# Reshaping a nanobody against a phosphoribosyl transferase

The target is a phosphoribosyl transferase from Chloroflexota, possibly just one domain of it: MEISSAKVLFNDRYDAGHQLAQRLTEYQGHSVIVLAIPNGGVPVGLGIARALDAELDLVIVRKIPLPLNPEAGFGAVADDGTVILNEELVKKAGLSQQQINDQVARVRDAIRQRSLLYRKERPLVLLRGKTVIVTDDGLASGFTMKAAVESVRRRHPGQVVIAVPVASAAAMEQITPIADSVVTIAVGSMARFAVVNFYRHWHDLRDAEVIQCLEEWRSRRFGPERSIEEPASQRRGRGLFRHSQS

The starting nanobody, numbered sequentially rather than by an antibody scheme, is: EVQLVESGGRLVRTGGSLRLSCAASGFTISTYTMGWFRQAPGKEREVVAAIRGFNGKTTHASFVKGRFTISRDNAKNTVYLQMNSLKPEDTAVYYCAALLGARPAPAKNFEYWGQGTQVTVSS

All structures and binding outcomes here are computational estimates, and none has been measured.

## CDR2 and the target's Asp180 loop

What does Arg52Asn do to the nanobody's CDR2, where the arginine hydrogen-bonds to the backbone of target Asp180? The swap is predicted to be strongly deleterious, and the candidate has no reliable placement on the target. Asparagine can also donate hydrogen bonds, but it is probably too short to reach this partner. The starting design remains the parent sequence, the one each candidate is built on and compared with.

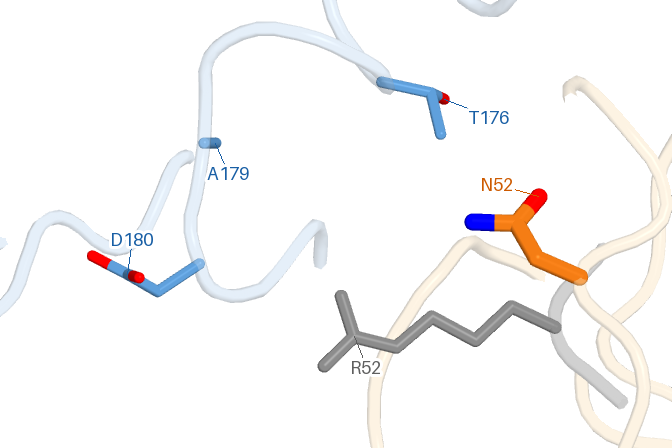
Arg52Asn near target Thr176, Ala179 and Asp180, with the old side chain in gray, the new one in orange and target residues in blue. These views use one predicted model apiece and draw its polar contacts as dashes; the text follows the consensus of the predictions, so the two can differ.

What about Arg52Gly/Leu100Thr, which changes both that arginine and a CDR3 leucine resting against target Met1, Thr184, Ala186 and Val187? This candidate comes out far behind in the prediction, with no trustworthy binding mode. Glycine has no side chain to offer Asp180, and threonine is smaller and more polar than leucine, so either swap could be responsible.

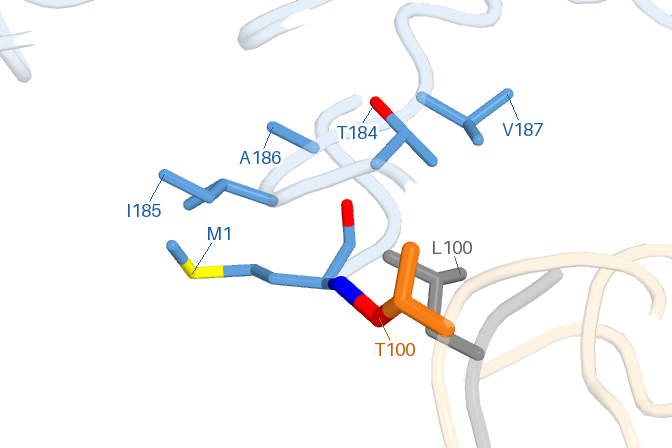
Leu100Thr beside target Met1 and the stretch from Thr184 to Val187.

## Around the target's N-terminus

How does Tyr32Arg fare in CDR1, where the tyrosine only grazes target Met1 and Glu2? It scores far below the parent sequence, and its position on the target is uncertain. Such light contacts do not explain the result, though the aromatic ring may help support the nanobody's own loops.

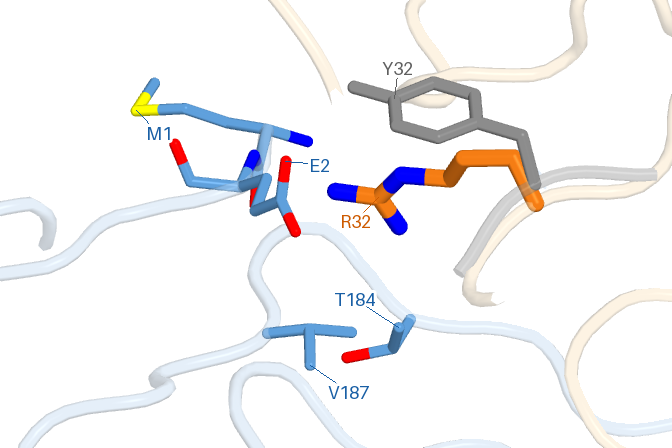
Tyr32Arg, overlaid on the earlier design's pose, with target Met1, Glu2, Thr184 and Val187.

What happens with Thr28Ala/Arg52Asn? Nanobody Thr28 hydrogen-bonds to target Glu2 through both backbone and side chain, while Arg52 reaches the target's Asp180 backbone. The pair is heavily disfavored by the calculation, which finds no convincing complex. Alanine lacks threonine's hydroxyl, but Arg52Asn is already very costly alone, so this says little about position 28.

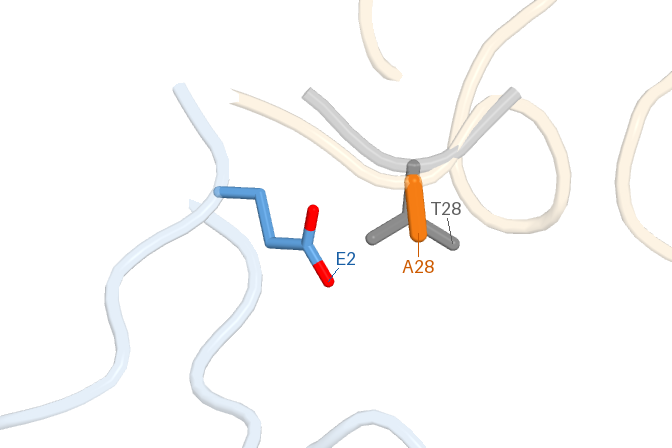
Thr28Ala next to target Glu2.

And Leu100Ser by itself, at the leucine lying against target Met1, Thr184, Ala186 and Val187? The swap is computed to be highly unfavorable, leaving no dependable pose. A small, polar serine probably cannot cover the largely nonpolar patch that leucine shields from water.

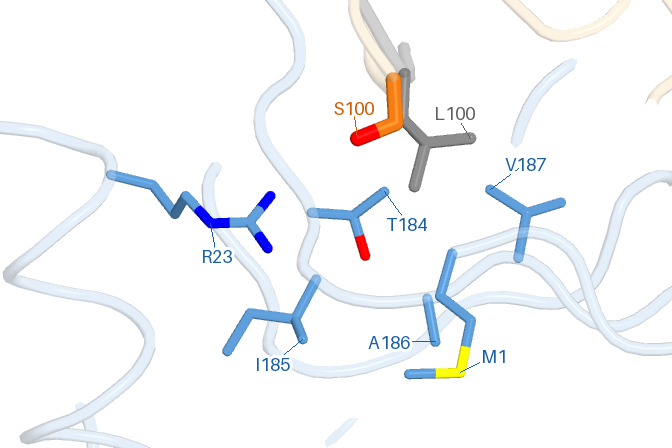
Leu100Ser, overlaid on the earlier design's pose, with target Met1, Arg23 and Thr184 through Val187.

## CDR3, the Glu26 helix and the neighboring strand

What comes of Ala107Glu/Asn109Phe in CDR3? Ala107 has no lasting contact with the target, and Asn109 hydrogen-bonds to target Glu26. The candidate comes out ahead in the prediction and becomes the parent sequence.

Phe109 now lies against target Arg23, Thr25 and Glu26, while Glu107 still has no steady partner. Elsewhere, nanobody Tyr32 gains a hydrogen bond to the backbone of target Glu2, Phe54 meets target Ala169, and Pro106 settles against target Glu26. Even charged side chains have carbon-rich stems, and a ring resting on them is a plausible source of the gain, but neither swap is tested alone.

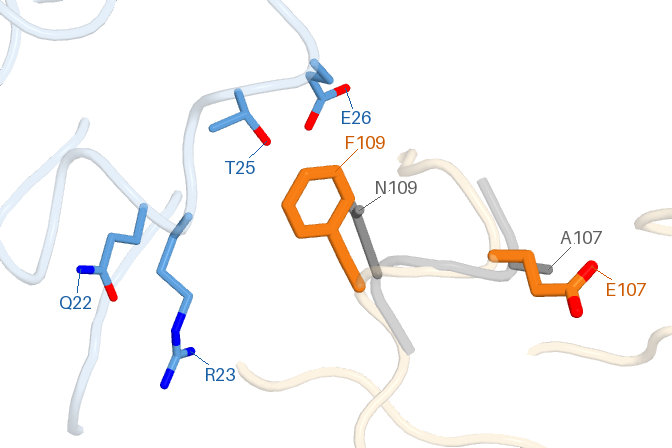
Asn109Phe and Ala107Glu with target Gln22, Arg23, Thr25 and Glu26.

How does this parent sequence respond to Leu100Asn, with the leucine now touching target Met1 and Thr184 through Val187? The candidate scores far below it and cannot be placed with confidence. Asparagine is close to leucine in size, so together with the serine result this suggests that the site needs nonpolar character as well as bulk.

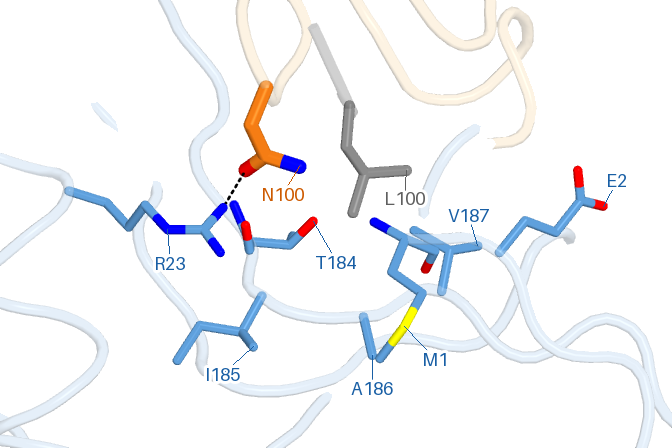
Leu100Asn among target Met1, Glu2, Arg23 and Thr184 through Val187.

What is the effect of Phe54Tyr/Phe109Asn? In CDR2, Phe54 nestles among target Ala169, Met172, Glu173, Thr176 and Val187, while Phe109 covers target Arg23, Thr25 and Glu26. The combination is predicted to be severely deleterious, and no clear arrangement emerges. The tyrosine hydroxyl may be awkward to bury, and restoring Asn109 takes a ring off the helix, but these effects cannot be separated.

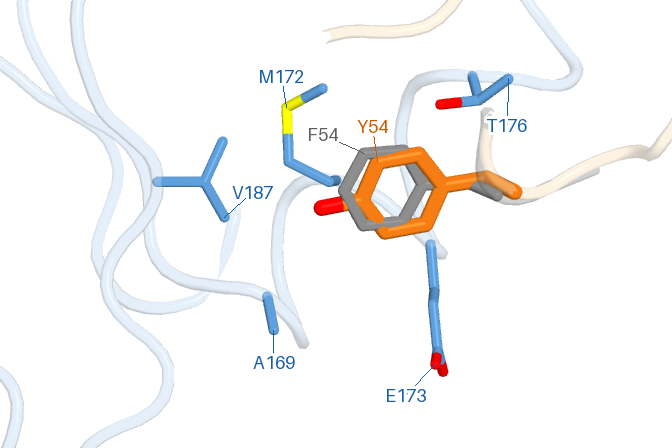
Phe54Tyr with target Ala169, Met172, Glu173, Thr176 and Val187.

What follows from Lys108Glu, a charge reversal at a CDR3 residue that just brushes target Thr25? The calculation strongly disfavors it and gives no reliable pose. That faint contact cannot account for the result. One possibility is that another negative charge, next to nanobody Glu107 and near target Glu26, creates repulsion.

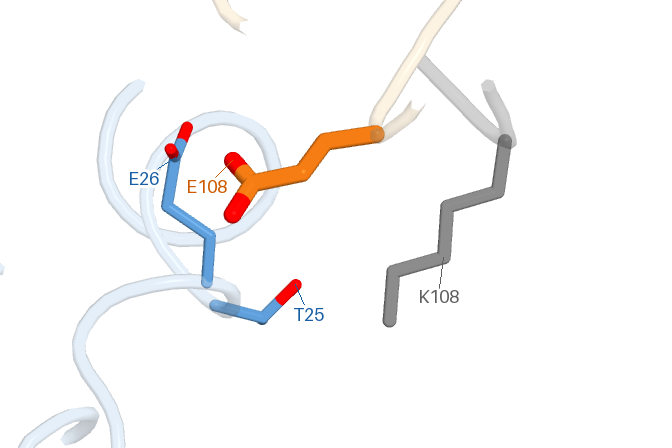
Lys108Glu, overlaid on the earlier design's pose, near target Thr25 and Glu26.

## CDR1 between the target's Glu2 and Val187

Where does Thr31Phe lead, given that this CDR1 threonine makes only glancing contact with target Glu2 in the parent sequence? The swap is predicted to be beneficial and is carried forward. Phe31 presses against target Glu2, Ala169, Val187 and Ser189. The larger ring likely covers surface that threonine could not reach.

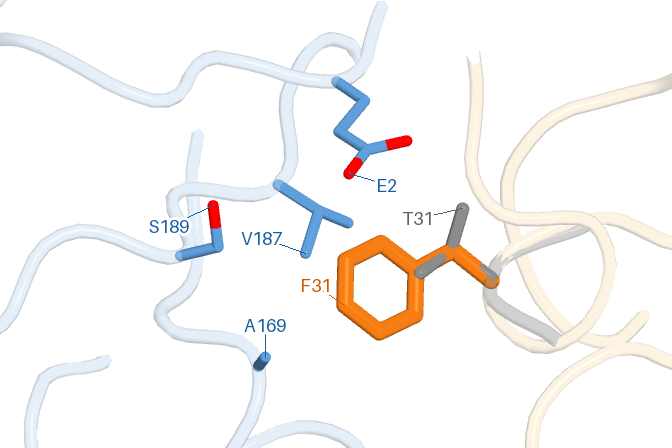
Thr31Phe with target Glu2, Ala169, Val187 and Ser189.

What if Phe31Lys puts a positive charge in place of the ring spanning those residues? This candidate falls far behind in the prediction. Lys31 stays against target Glu2 and forms a salt bridge with it, but the contacts with Ala169, Val187 and Ser189 are gone. The charge pair apparently does not repay the lost packing, so phenylalanine stays.

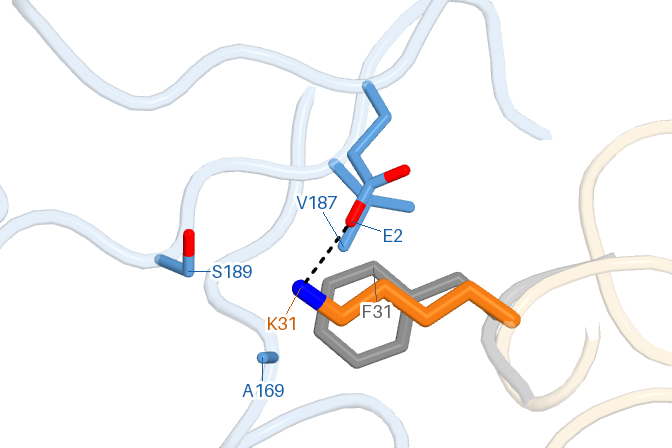
Phe31Lys beside target Glu2, Ala169, Val187 and Ser189.

## The Thr176 helix and its surroundings

How does Ala102Thr play out? This CDR3 alanine sits against target Thr176, and its backbone hydrogen-bonds to that of target Val182. The swap is computed to be very unfavorable. Thr102 keeps those interactions and adds both packing on Val182 and a hydrogen bond to its backbone, yet nanobody Phe54 loses touch with target Val187. The branched side chain may push a snug interface out of alignment, so that local gains carry a cost elsewhere.

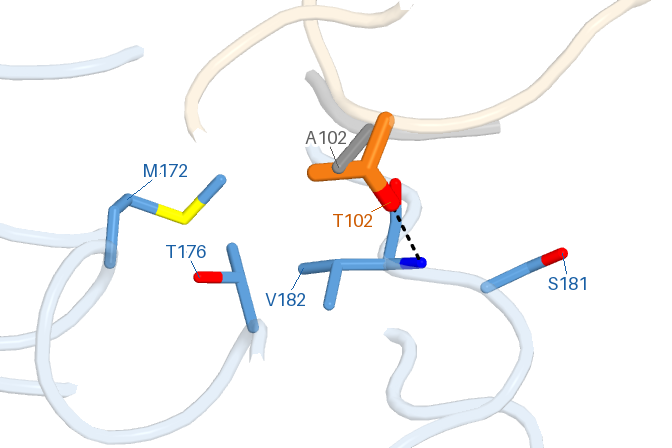
Ala102Thr with target Met172, Thr176, Ser181 and Val182.

What does Ser30Arg change, at a CDR1 position with no persistent target contact? The candidate scores above the parent sequence and takes its place. Arg30 forms a salt bridge with target Glu173. Its long side chain probably spans a gap that serine cannot, and unlike lysine at position 31, it adds a charge pair without giving up existing packing.

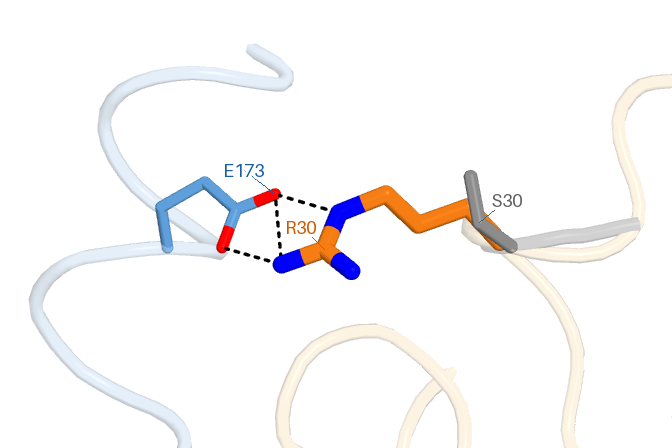
Ser30Arg and target Glu173.

How about Asn55Pro, where the CDR2 asparagine hydrogen-bonds to the backbone of target Thr176? The swap is disfavored by the calculation and is not kept. Pro55 only skims target Thr176 and Pro177, and nanobody Ala102 no longer rests on Thr176. Proline cannot donate the hydrogen bond, and its rigid ring may also shift the loop.

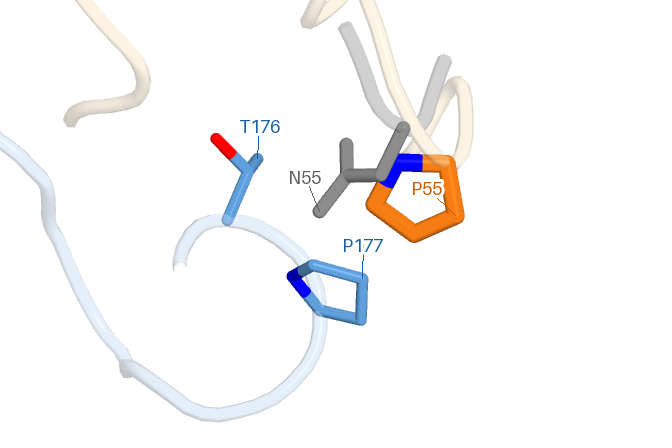
Asn55Pro near target Thr176 and Pro177.

What results from Phe31Arg/Leu100Ile? Phe31 covers target Glu2, Ala169, Val187 and Ser189, and Leu100 lies on target Met1 and Thr184 through Val187. The candidate scores far below the parent sequence, with no credible docked structure. Arginine may share lysine's drawback at position 31, and isoleucine branches closer to the backbone than leucine, which could spoil the fit. Their separate contributions are unknown.

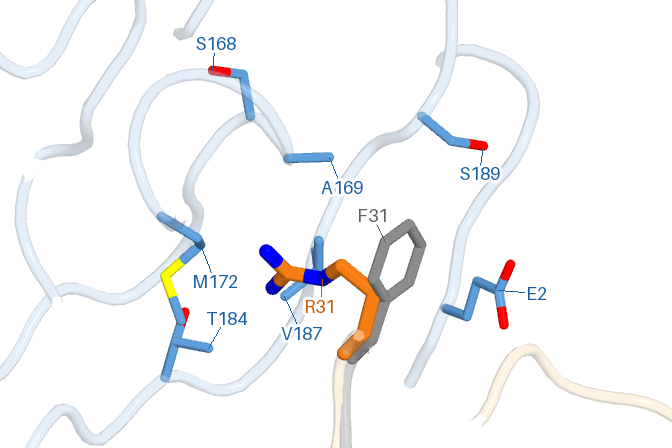
Phe31Arg, overlaid on the earlier design's pose, with target residues including Glu2, Ala169, Val187 and Ser189.

## The interface as a whole

The best design carries Ser30Arg/Thr31Phe/Ala107Glu/Asn109Phe. It comes out far ahead of the starting nanobody in the prediction, and its interface is modelled with confidence.

Its sequence is: EVQLVESGGRLVRTGGSLRLSCAASGFTIRFYTMGWFRQAPGKEREVVAAIRGFNGKTTHASFVKGRFTISRDNAKNTVYLQMNSLKPEDTAVYYCAALLGARPAPEKFFEYWGQGTQVTVSS

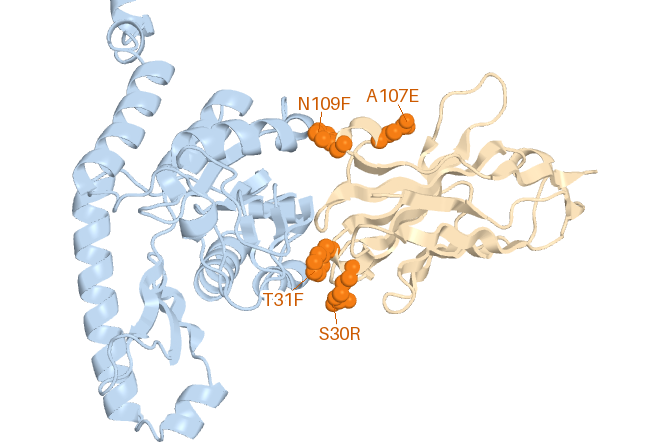
The whole final complex, with the target in pale blue, the nanobody in pale orange and side chains that differ from the start as orange spheres.

The predictions favor a binder that covers the surface around target Val187 with nonpolar side chains: leucine at position 100 and phenylalanine at 31 and 54. Beside them, a small alanine at 102 suits the place where the binder's backbone pairs with target Val182. Along the target's Arg23 and Glu26, the favored design combines packing from Phe109 and Pro106 with salt bridges from Arg103 and Glu111, although positions 103, 106 and 111 are never varied.

Polar contacts appear to need the right reach. Long arginines at binder positions 30 and 52 engage target Glu173 and the Asp180 backbone, respectively. Binder Asn55 bonds to the backbone of target Thr176, while Thr28 and Tyr32 hold target Glu2.

The calculations argue against small polar residues at binder position 100, lysine at 31, a shorter side chain at 52, threonine at 102 and proline at 55. They also disfavor arginine at 32 and glutamate at 108, even though the residues replaced had little contact with the target when swapped. Overall, predicted binding improves when lightly engaged positions gain a ring or a complementary charge while the nonpolar center stays intact.